Scientist: The target is UPF0102 protein DCX13_03545 from Rhodobacterales: MALCEGKGGARVRAERQHRGRAAMLAGKAAEETVERAYRRGGATLRARRWRGESGEIDLVMQGGDGLYFVEVKAAANFERAAASLMPSQMRRIVLAAQEYVGGEPDGALTPMRFDLAMVNGRGEMQVLENAFGEF

The starting binder is a nanobody: EVQLVESGGGLVQPGGSLRLSCVGSGRITGSVWMGWYRQAPGQEPEFLARILRGGFTVYADSVKGRFTISRDLAKSTVYLQMDYLKPEDTAVYYCNAIDVREFTEAWGQGTQVTVSS

Computed backbone of the complex, before any changes:
Amino acid sequence: MALCEGKGGARVRAERQHRGRAAMLAGKAAEETVERAYRRGGATLRARRWRGESGEIDLVMQGGDGLYFVEVKAAANFERAAASLMPSQMRRIVLAAQEYVGGEPDGALTPMRFDLAMVNGRGEMQVLENAFGEF
Amino acid sequence: EVQLVESGGGLVQPGGSLRLSCVGSGRITGSVWMGWYRQAPGQEPEFLARILRGGFTVYADSVKGRFTISRDLAKSTVYLQMDYLKPEDTAVYYCNAIDVREFTEAWGQGTQVTVSS
């Protein structure tokens, strides 16, 4: 259905263009907030803004049960943050994570978890663990 | 290919309620994000609500407090309960599914909701 294709993406893209510079600065602050929360939960940082050939991963955290690949979405409210994560971005993150684990002792067998961390306009955070990918 | 079928639309007076249903072709599991959008003629599509893996829900500000998304995984069905309906809620309502393991997206054919006195 032509109606269903791209309409949500087009609206999200236009909002991104309007708020590009401010969103970039807010996004970096949001990533720092999320990293601190993961550290308080016992995870340690492996990488920030790690770039593979397939995409970029906002945070790679080492947990007790494996690696956490965290996508950080900042918006005015949690609803908009969650709505901005598209299937194509999920796919690129998973592919990038597969590249990342190539350097791990267990390689492709490394336990992986893909989290969505949402930060609202007040700096409050909500995390959906294991939000996408294989479980 | 995933197929989604919406039902429950119709004509309702302002202040009334409707419950929309969306049944999936057996691919609606906990690993599928389900959502609702609407589109009025000449308007851009509008996100309304989504239920994510684990039952986490999000709502657009325009419908928060009036609309409730829920699901029954055993029936492969997602619902949108719409209360205190207003004429501006008149639109075609679409169900959306995102498979977060296979990264695919599916849309239903839509169901018309008309709020009119």
């Amino acid at each position: 259905m032509a109606l269903c294709e791209g309409k949500g993406g087009a609206r999200v893209r236009a909002e991104r263009q309007h708020r590009g510079r401010a969103a970039m600065l807010a996004g970096k602050a949001a990533e720092e907030t999320v990293e601190r929360a993961y550290r308080r939960g016992g995870a340690t940082l492996r990488a920030r803004r790690w770039r593979g050939e397939s995409g970029e991963i906002d945070l790679v955290m080492q947990g007790g049960d494996g690696l956490y690949f965290v996508e950080v979405k900042a918006a005015a409210n949690f609803e908009r943050a969650a709505a901005s994560l598209m299937p194509s971005q999920m796919r690129r993150i998973v592919l990038a994570a597969q590249e990342y684990v190539g350097g791990e002792p267990d390689g492709a067998l490394t336990p992986m978890r893909f989290d969505l961390a949402m930060v609202n306009g007040r700096g409050e955070m909500q995390v959906l663990e294991n939000a996408f990918g294989e479980f | 290919e995933v197929q989604l079928v919406e039902s429950g639309g119709g004509l309702v007076q302002p202040g009334g309620s409707l419950r929309l249903s969306c049944v999936g072709s057996g691919r609606i599991t906990g690993s599928v994000w389900m959502g609702w959008y609407r589109q009025a003629p000449g308007q851009e599509p509008e996100f309304l609500a989504r239920i994510l893996r684990g039952g986490f829900t999000v709502y657009a500000d325009s419908v928060k407090g009036r609309f409730t998304i829920s699901r029954d995984l055993a029936k492969s069905t997602v619902y949108l309960q719409m209360d205190y309906l207003k004429p501006e809620d008149t639109a075609v309502y679409y169900c959306n599914a995102i498979d977060v393991r296979e990264f695919t997206e599916a849309w239903g054919q839509g169901t018309q909701v008309t709020v009119s006195s």

Where do they meet?

Colleague: The target site spans a helix-and-loop stretch from N77 to V94, strand residues including M118, Q126 and L128, the tail from N130 to F135, and the N-terminus. Numbering is sequential along each chain, with no antibody scheme. All structures and outcomes here are computed rather than measured, so they may be mistaken.

Scientist: What happens with Y59D in CDR2 and V100T in CDR3?

Colleague: The pair is predicted to boost binding and becomes the working design. Binder position 59 only grazes target E79, before and after. Threonine, branched like valine, keeps the packing against target M90 and F132 and the backbone hydrogen bond with G133. Binder R53 also gains a hydrogen bond to the backbone of target A131. Neither substitution can take sole credit.

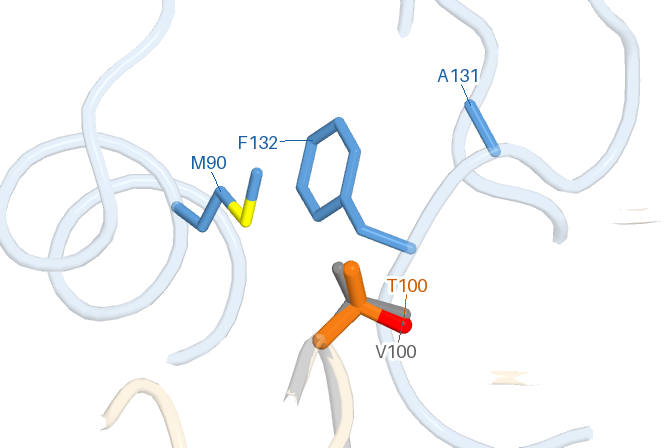
V100T is shown with the old side chain gray, the new one orange, and target M90, A131 and F132 blue. Dashes in these pictures mark polar contacts in a single prediction; the discussion ignores those that don't recur across predictions.

Scientist: And I98T, in CDR3?

Colleague: That is a predicted loss, so I98 stays. Isoleucine rests against target P87 and M90, whereas the threonine variant cannot be placed reliably. A smaller, more polar side chain probably suits this nonpolar patch less well.

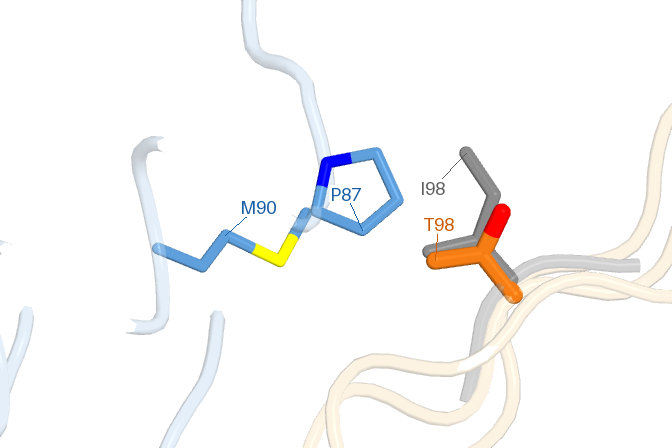
I98T is shown with target P87 and M90.

Scientist: What about R53Y in CDR2 with E102A in CDR3?

Colleague: The variant is far less likely to bind, by the model, and is dropped. Binder R53 hydrogen-bonds to the target backbone at N130, A131 and G133 and lies against A131, F132 and F135. Binder E102 bonds through its backbone to target R91. The new contacts are uncertain, but tyrosine presumably cannot match arginine's spread of hydrogen-bond donors. E102A may contribute too.

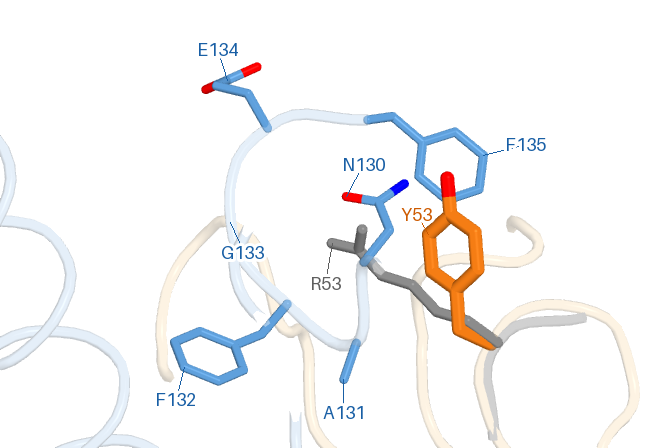
R53Y is shown beside target N130 to F135, with the variant laid onto the earlier pose.

Scientist: How does R53I fare with I98F?

Colleague: It is expected to reduce affinity sharply, so neither is kept. No dependable arrangement emerges. Isoleucine has no side-chain donors for the target tail, and phenylalanine may be too bulky beside target P87 and M90. Either could be responsible.

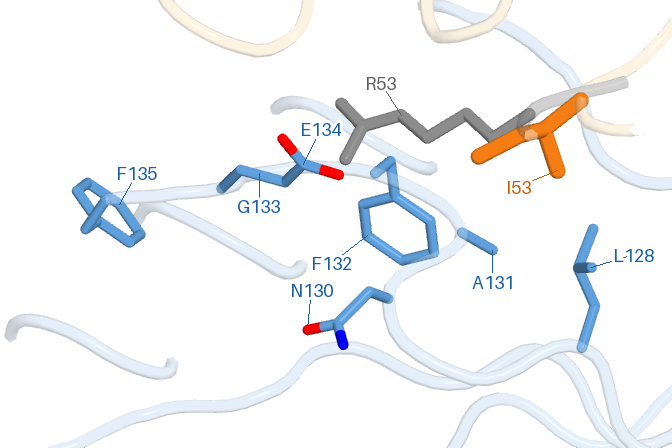
R53I is shown with target L128 and N130 to F135.

Scientist: Suppose W33M in CDR1 comes with F56E in CDR2.

Colleague: Predicted binding is about unchanged, and the working design stands. Binder W33 contacts target M90 and A131 and hydrogen-bonds to the latter's backbone, while methionine merely brushes M90. Binder F56 lies against target M118 and Q126, while glutamate just reaches L128. New hydrogen bonds from binder R53 to target N130 and the E134 backbone may offset those losses.

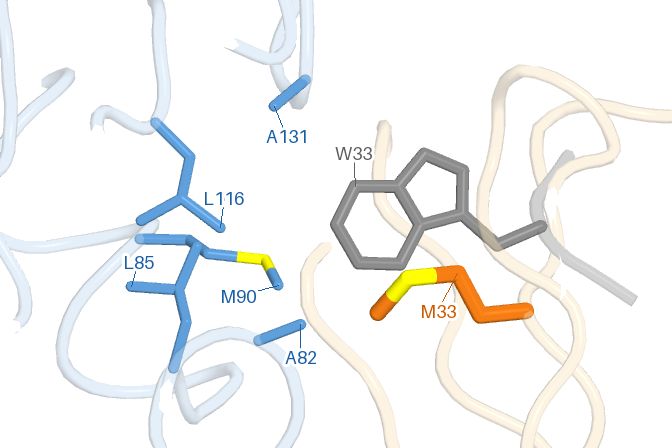
W33M is shown among target A82, L85, M90, L116 and A131.

Scientist: What of F56Y with the reversion D59Y?

Colleague: There is no clear predicted change, so the pair is not adopted. Tyrosine at 56 keeps the ring's contacts with target M118 and Q126 and adds a hydrogen bond to Q126. Binder position 59 still hardly meets target E79. The substitutions could both be neutral, or could cancel.

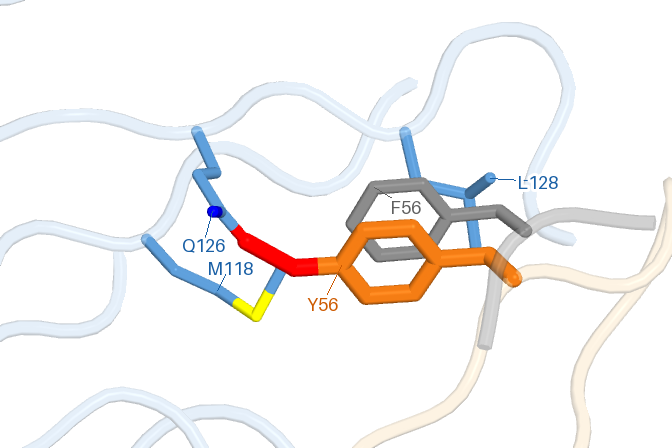
F56Y is shown with target M118, Q126 and L128.

Scientist: And R53G by itself?

Colleague: It is predicted to diminish binding, so arginine remains. Glycine gives up the hydrogen bonds and packing along the target tail, leaving a faint contact with target L128. Binder S31 also loses target F135. This substitution isolates position 53, suggesting that arginine helps hold the tail.

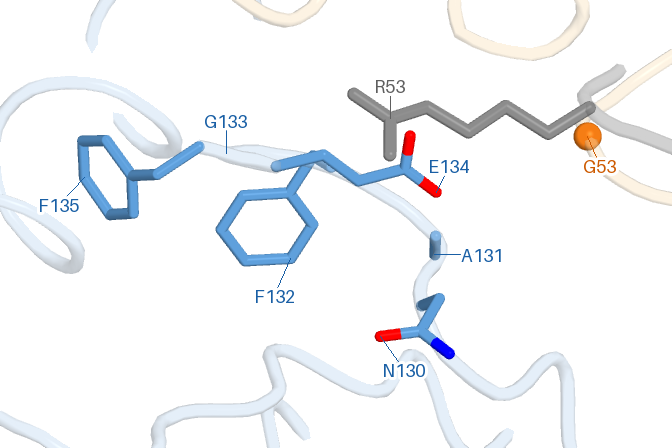
R53G is shown beside target N130 to F135.

Scientist: What comes of R50G in CDR2 plus F103Y in CDR3?

Colleague: A large predicted loss, and both are set aside. Binder R50 only skims target A82 and A83, but binder F103 nestles against target P87, M90, R91 and V94, with its backbone bonded to R91. The variant has no trustworthy placement. A hydroxyl may be unwelcome on that mostly nonpolar surface, or glycine may loosen CDR2.

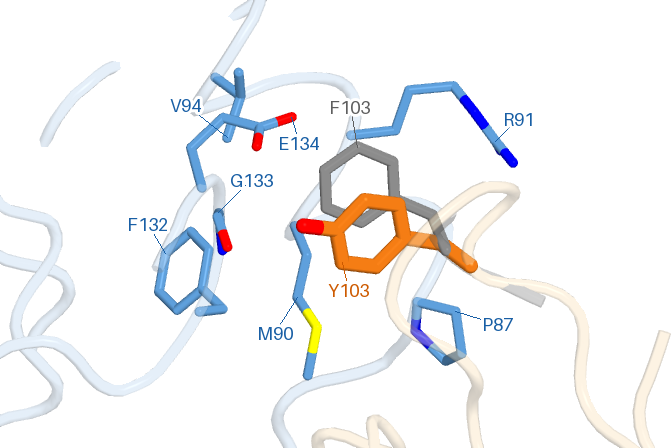
F103Y is shown near target P87, M90, R91 and V94, with the variant laid onto the earlier pose.

Scientist: How about T100I and F103L, both in CDR3?

Colleague: This variant is predicted to bind much more weakly and is discarded. Binder T100 and F103 both contact target M90, and where their replacements sit is unresolved. Leucine lacks the broad aromatic face, and isoleucine might crowd target F132, but the effects cannot be separated.

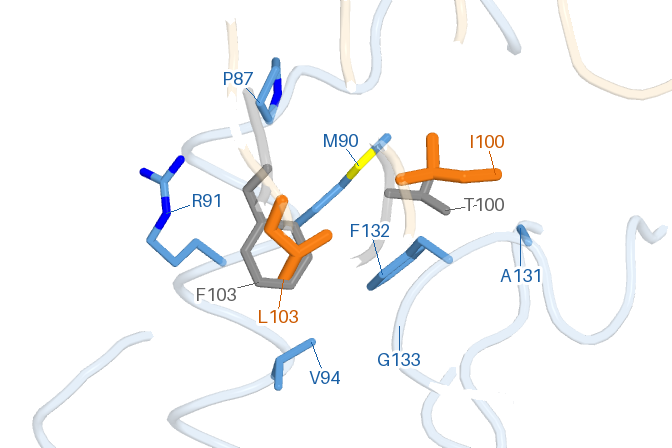
F103L and T100I are shown with target P87, M90, R91, V94 and F132.

Scientist: What does F56Y do alone?

Colleague: It is expected to enhance affinity and joins the working design. The ring stays against target M118, though its Q126 contact is absent here, and binder R53 gains a hydrogen bond to target N130. A Q126 bond therefore does not explain the gain. Since the same substitution with D59Y is neutral, aspartate seems preferable at binder position 59.

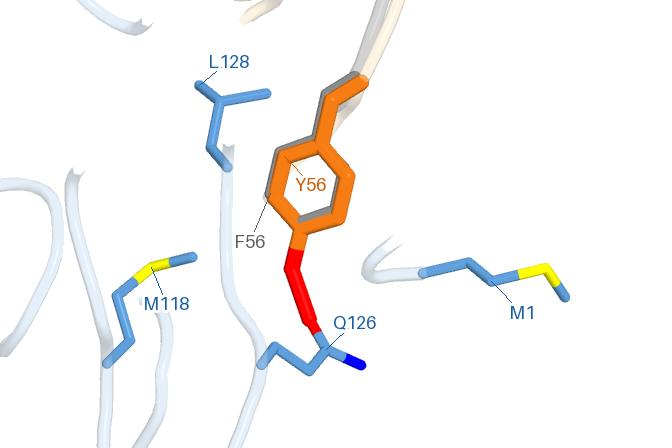
F56Y is shown with target M1, M118, Q126 and L128.

Scientist: And L52M, in CDR2?

Colleague: That gives a large predicted gain and is carried forward. Leucine contacts target L128, while methionine reaches both L128 and A82. Its longer, flexible side chain plausibly bridges these nonpolar strand and helix residues. The backbone of binder D61 also gains a hydrogen bond to target E79.

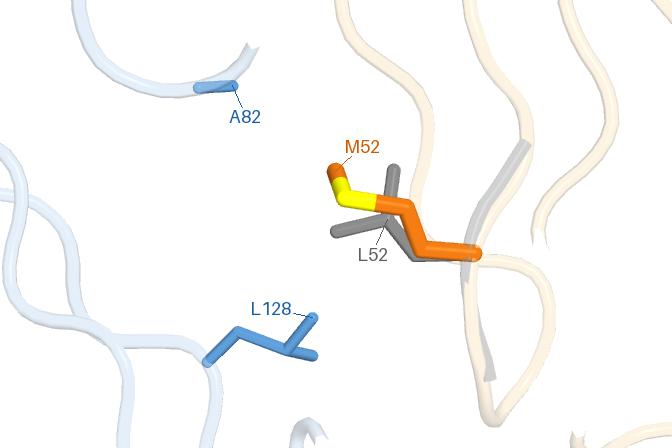
L52M is shown with target A82 and L128, with the old binder laid onto the new pose.

Scientist: What follows from G30S in CDR1?

Colleague: The variant is less likely to bind, by the model, so glycine stays. A marginal contact with target F135 disappears, and serine finds no lasting partner. That explains little, though the loop may need glycine's backbone freedom.

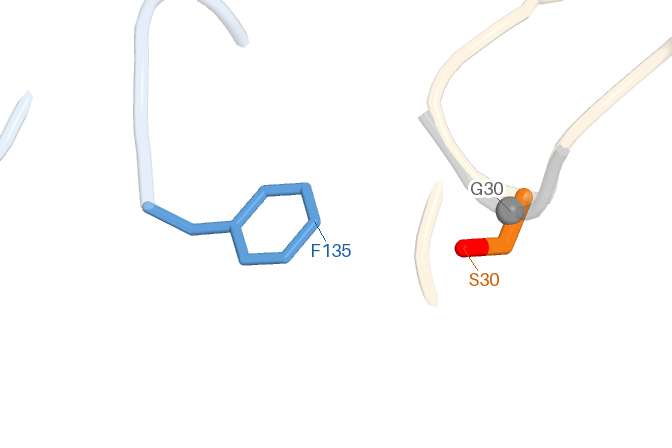
G30S is shown near target F135.

Scientist: What about I98H in CDR3?

Colleague: It is predicted to diminish binding greatly and is not kept. Isoleucine sits against target P87, while the histidine variant settles into no reliable complex. Together with the threonine result, this suggests a preference for an aliphatic, nonpolar side chain.

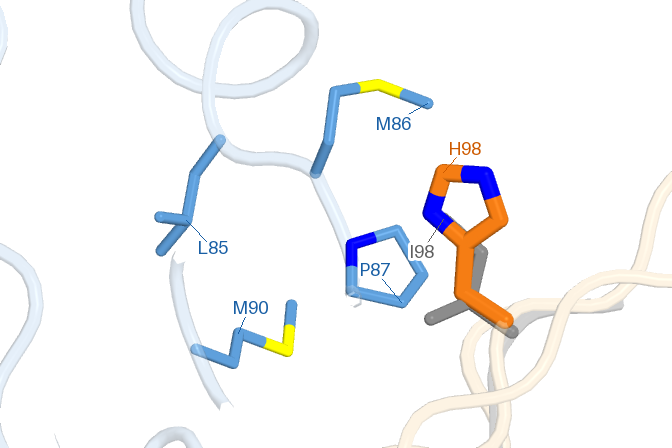
I98H is shown with target L85, M86, P87 and M90.

Scientist: And R50S in CDR2?

Colleague: That is expected to reduce affinity, so R50 is retained. Arginine's light touch on target A82 and A83 gives way to no consistent contact, and the binder docks differently. Perhaps arginine supports the shape of the binding surface, which would also fit the variant containing R50G.

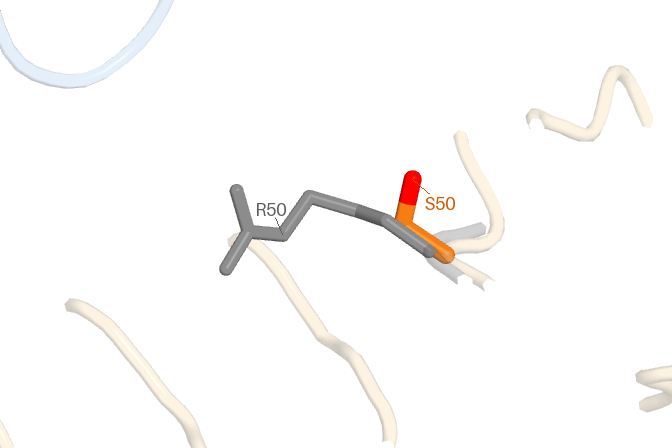
R50S is shown with the old binder laid onto the new pose and no target residue near enough to draw.

Scientist: How does S31M in CDR1 do with D59Y?

Colleague: The variant is predicted to bind far more weakly, leaving the working design unchanged. Binder position 31 still meets target F135, and 59 still grazes target E79. Binder F47 loses target E79, and binder R53 loses target F135. Yet binder K64 gains a salt bridge to target E79, and binder F103 a backbone hydrogen bond to target R91. These mixed changes do not explain so large a drop.

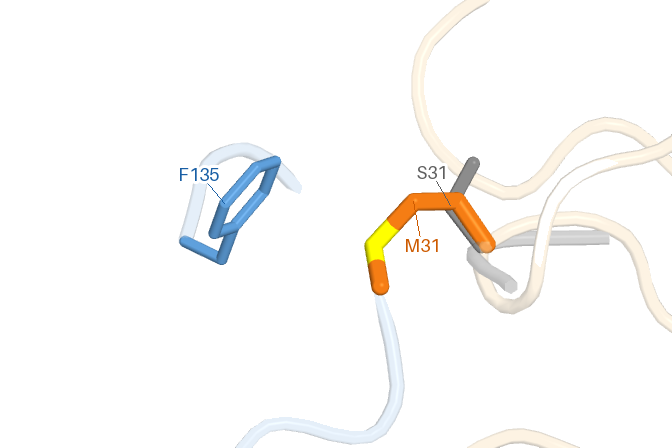
S31M is shown beside target F135.

Scientist: Which design comes out best overall?

Colleague: The one carrying L52M, F56Y, Y59D and V100T, which has a confidently modelled interface and is predicted to bind much more tightly than the start: EVQLVESGGGLVQPGGSLRLSCVGSGRITGSVWMGWYRQAPGQEPEFLARIMRGGYTVDADSVKGRFTISRDLAKSTVYLQMDYLKPEDTAVYYCNAIDTREFTEAWGQGTQVTVSS

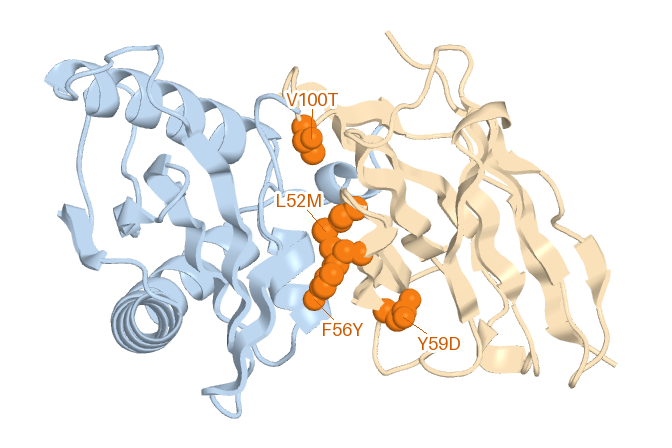
The final complex is shown with the target pale blue, the binder pale orange and the substituted side chains as orange spheres.

Scientist: So what does this target want from a binder?

Colleague: The predictions favor arginine at binder position 53 to hydrogen-bond along the target tail, methionine at 52 to span target A82 and L128, and tyrosine at 56 against target M118. For the target's helical patch around P87 and M90, they favor aliphatic isoleucine at binder position 98 and probably phenylalanine at 103, although 103 changes only in pairs. Threonine fits at 100, preserving the backbone bond to target G133, and aspartate appears better than tyrosine at 59.

They argue against removing arginine at 53 or putting polar residues at 98. They also favor keeping binder G30 and R50, where replacement brings a predicted loss even though neither has much direct contact with the target.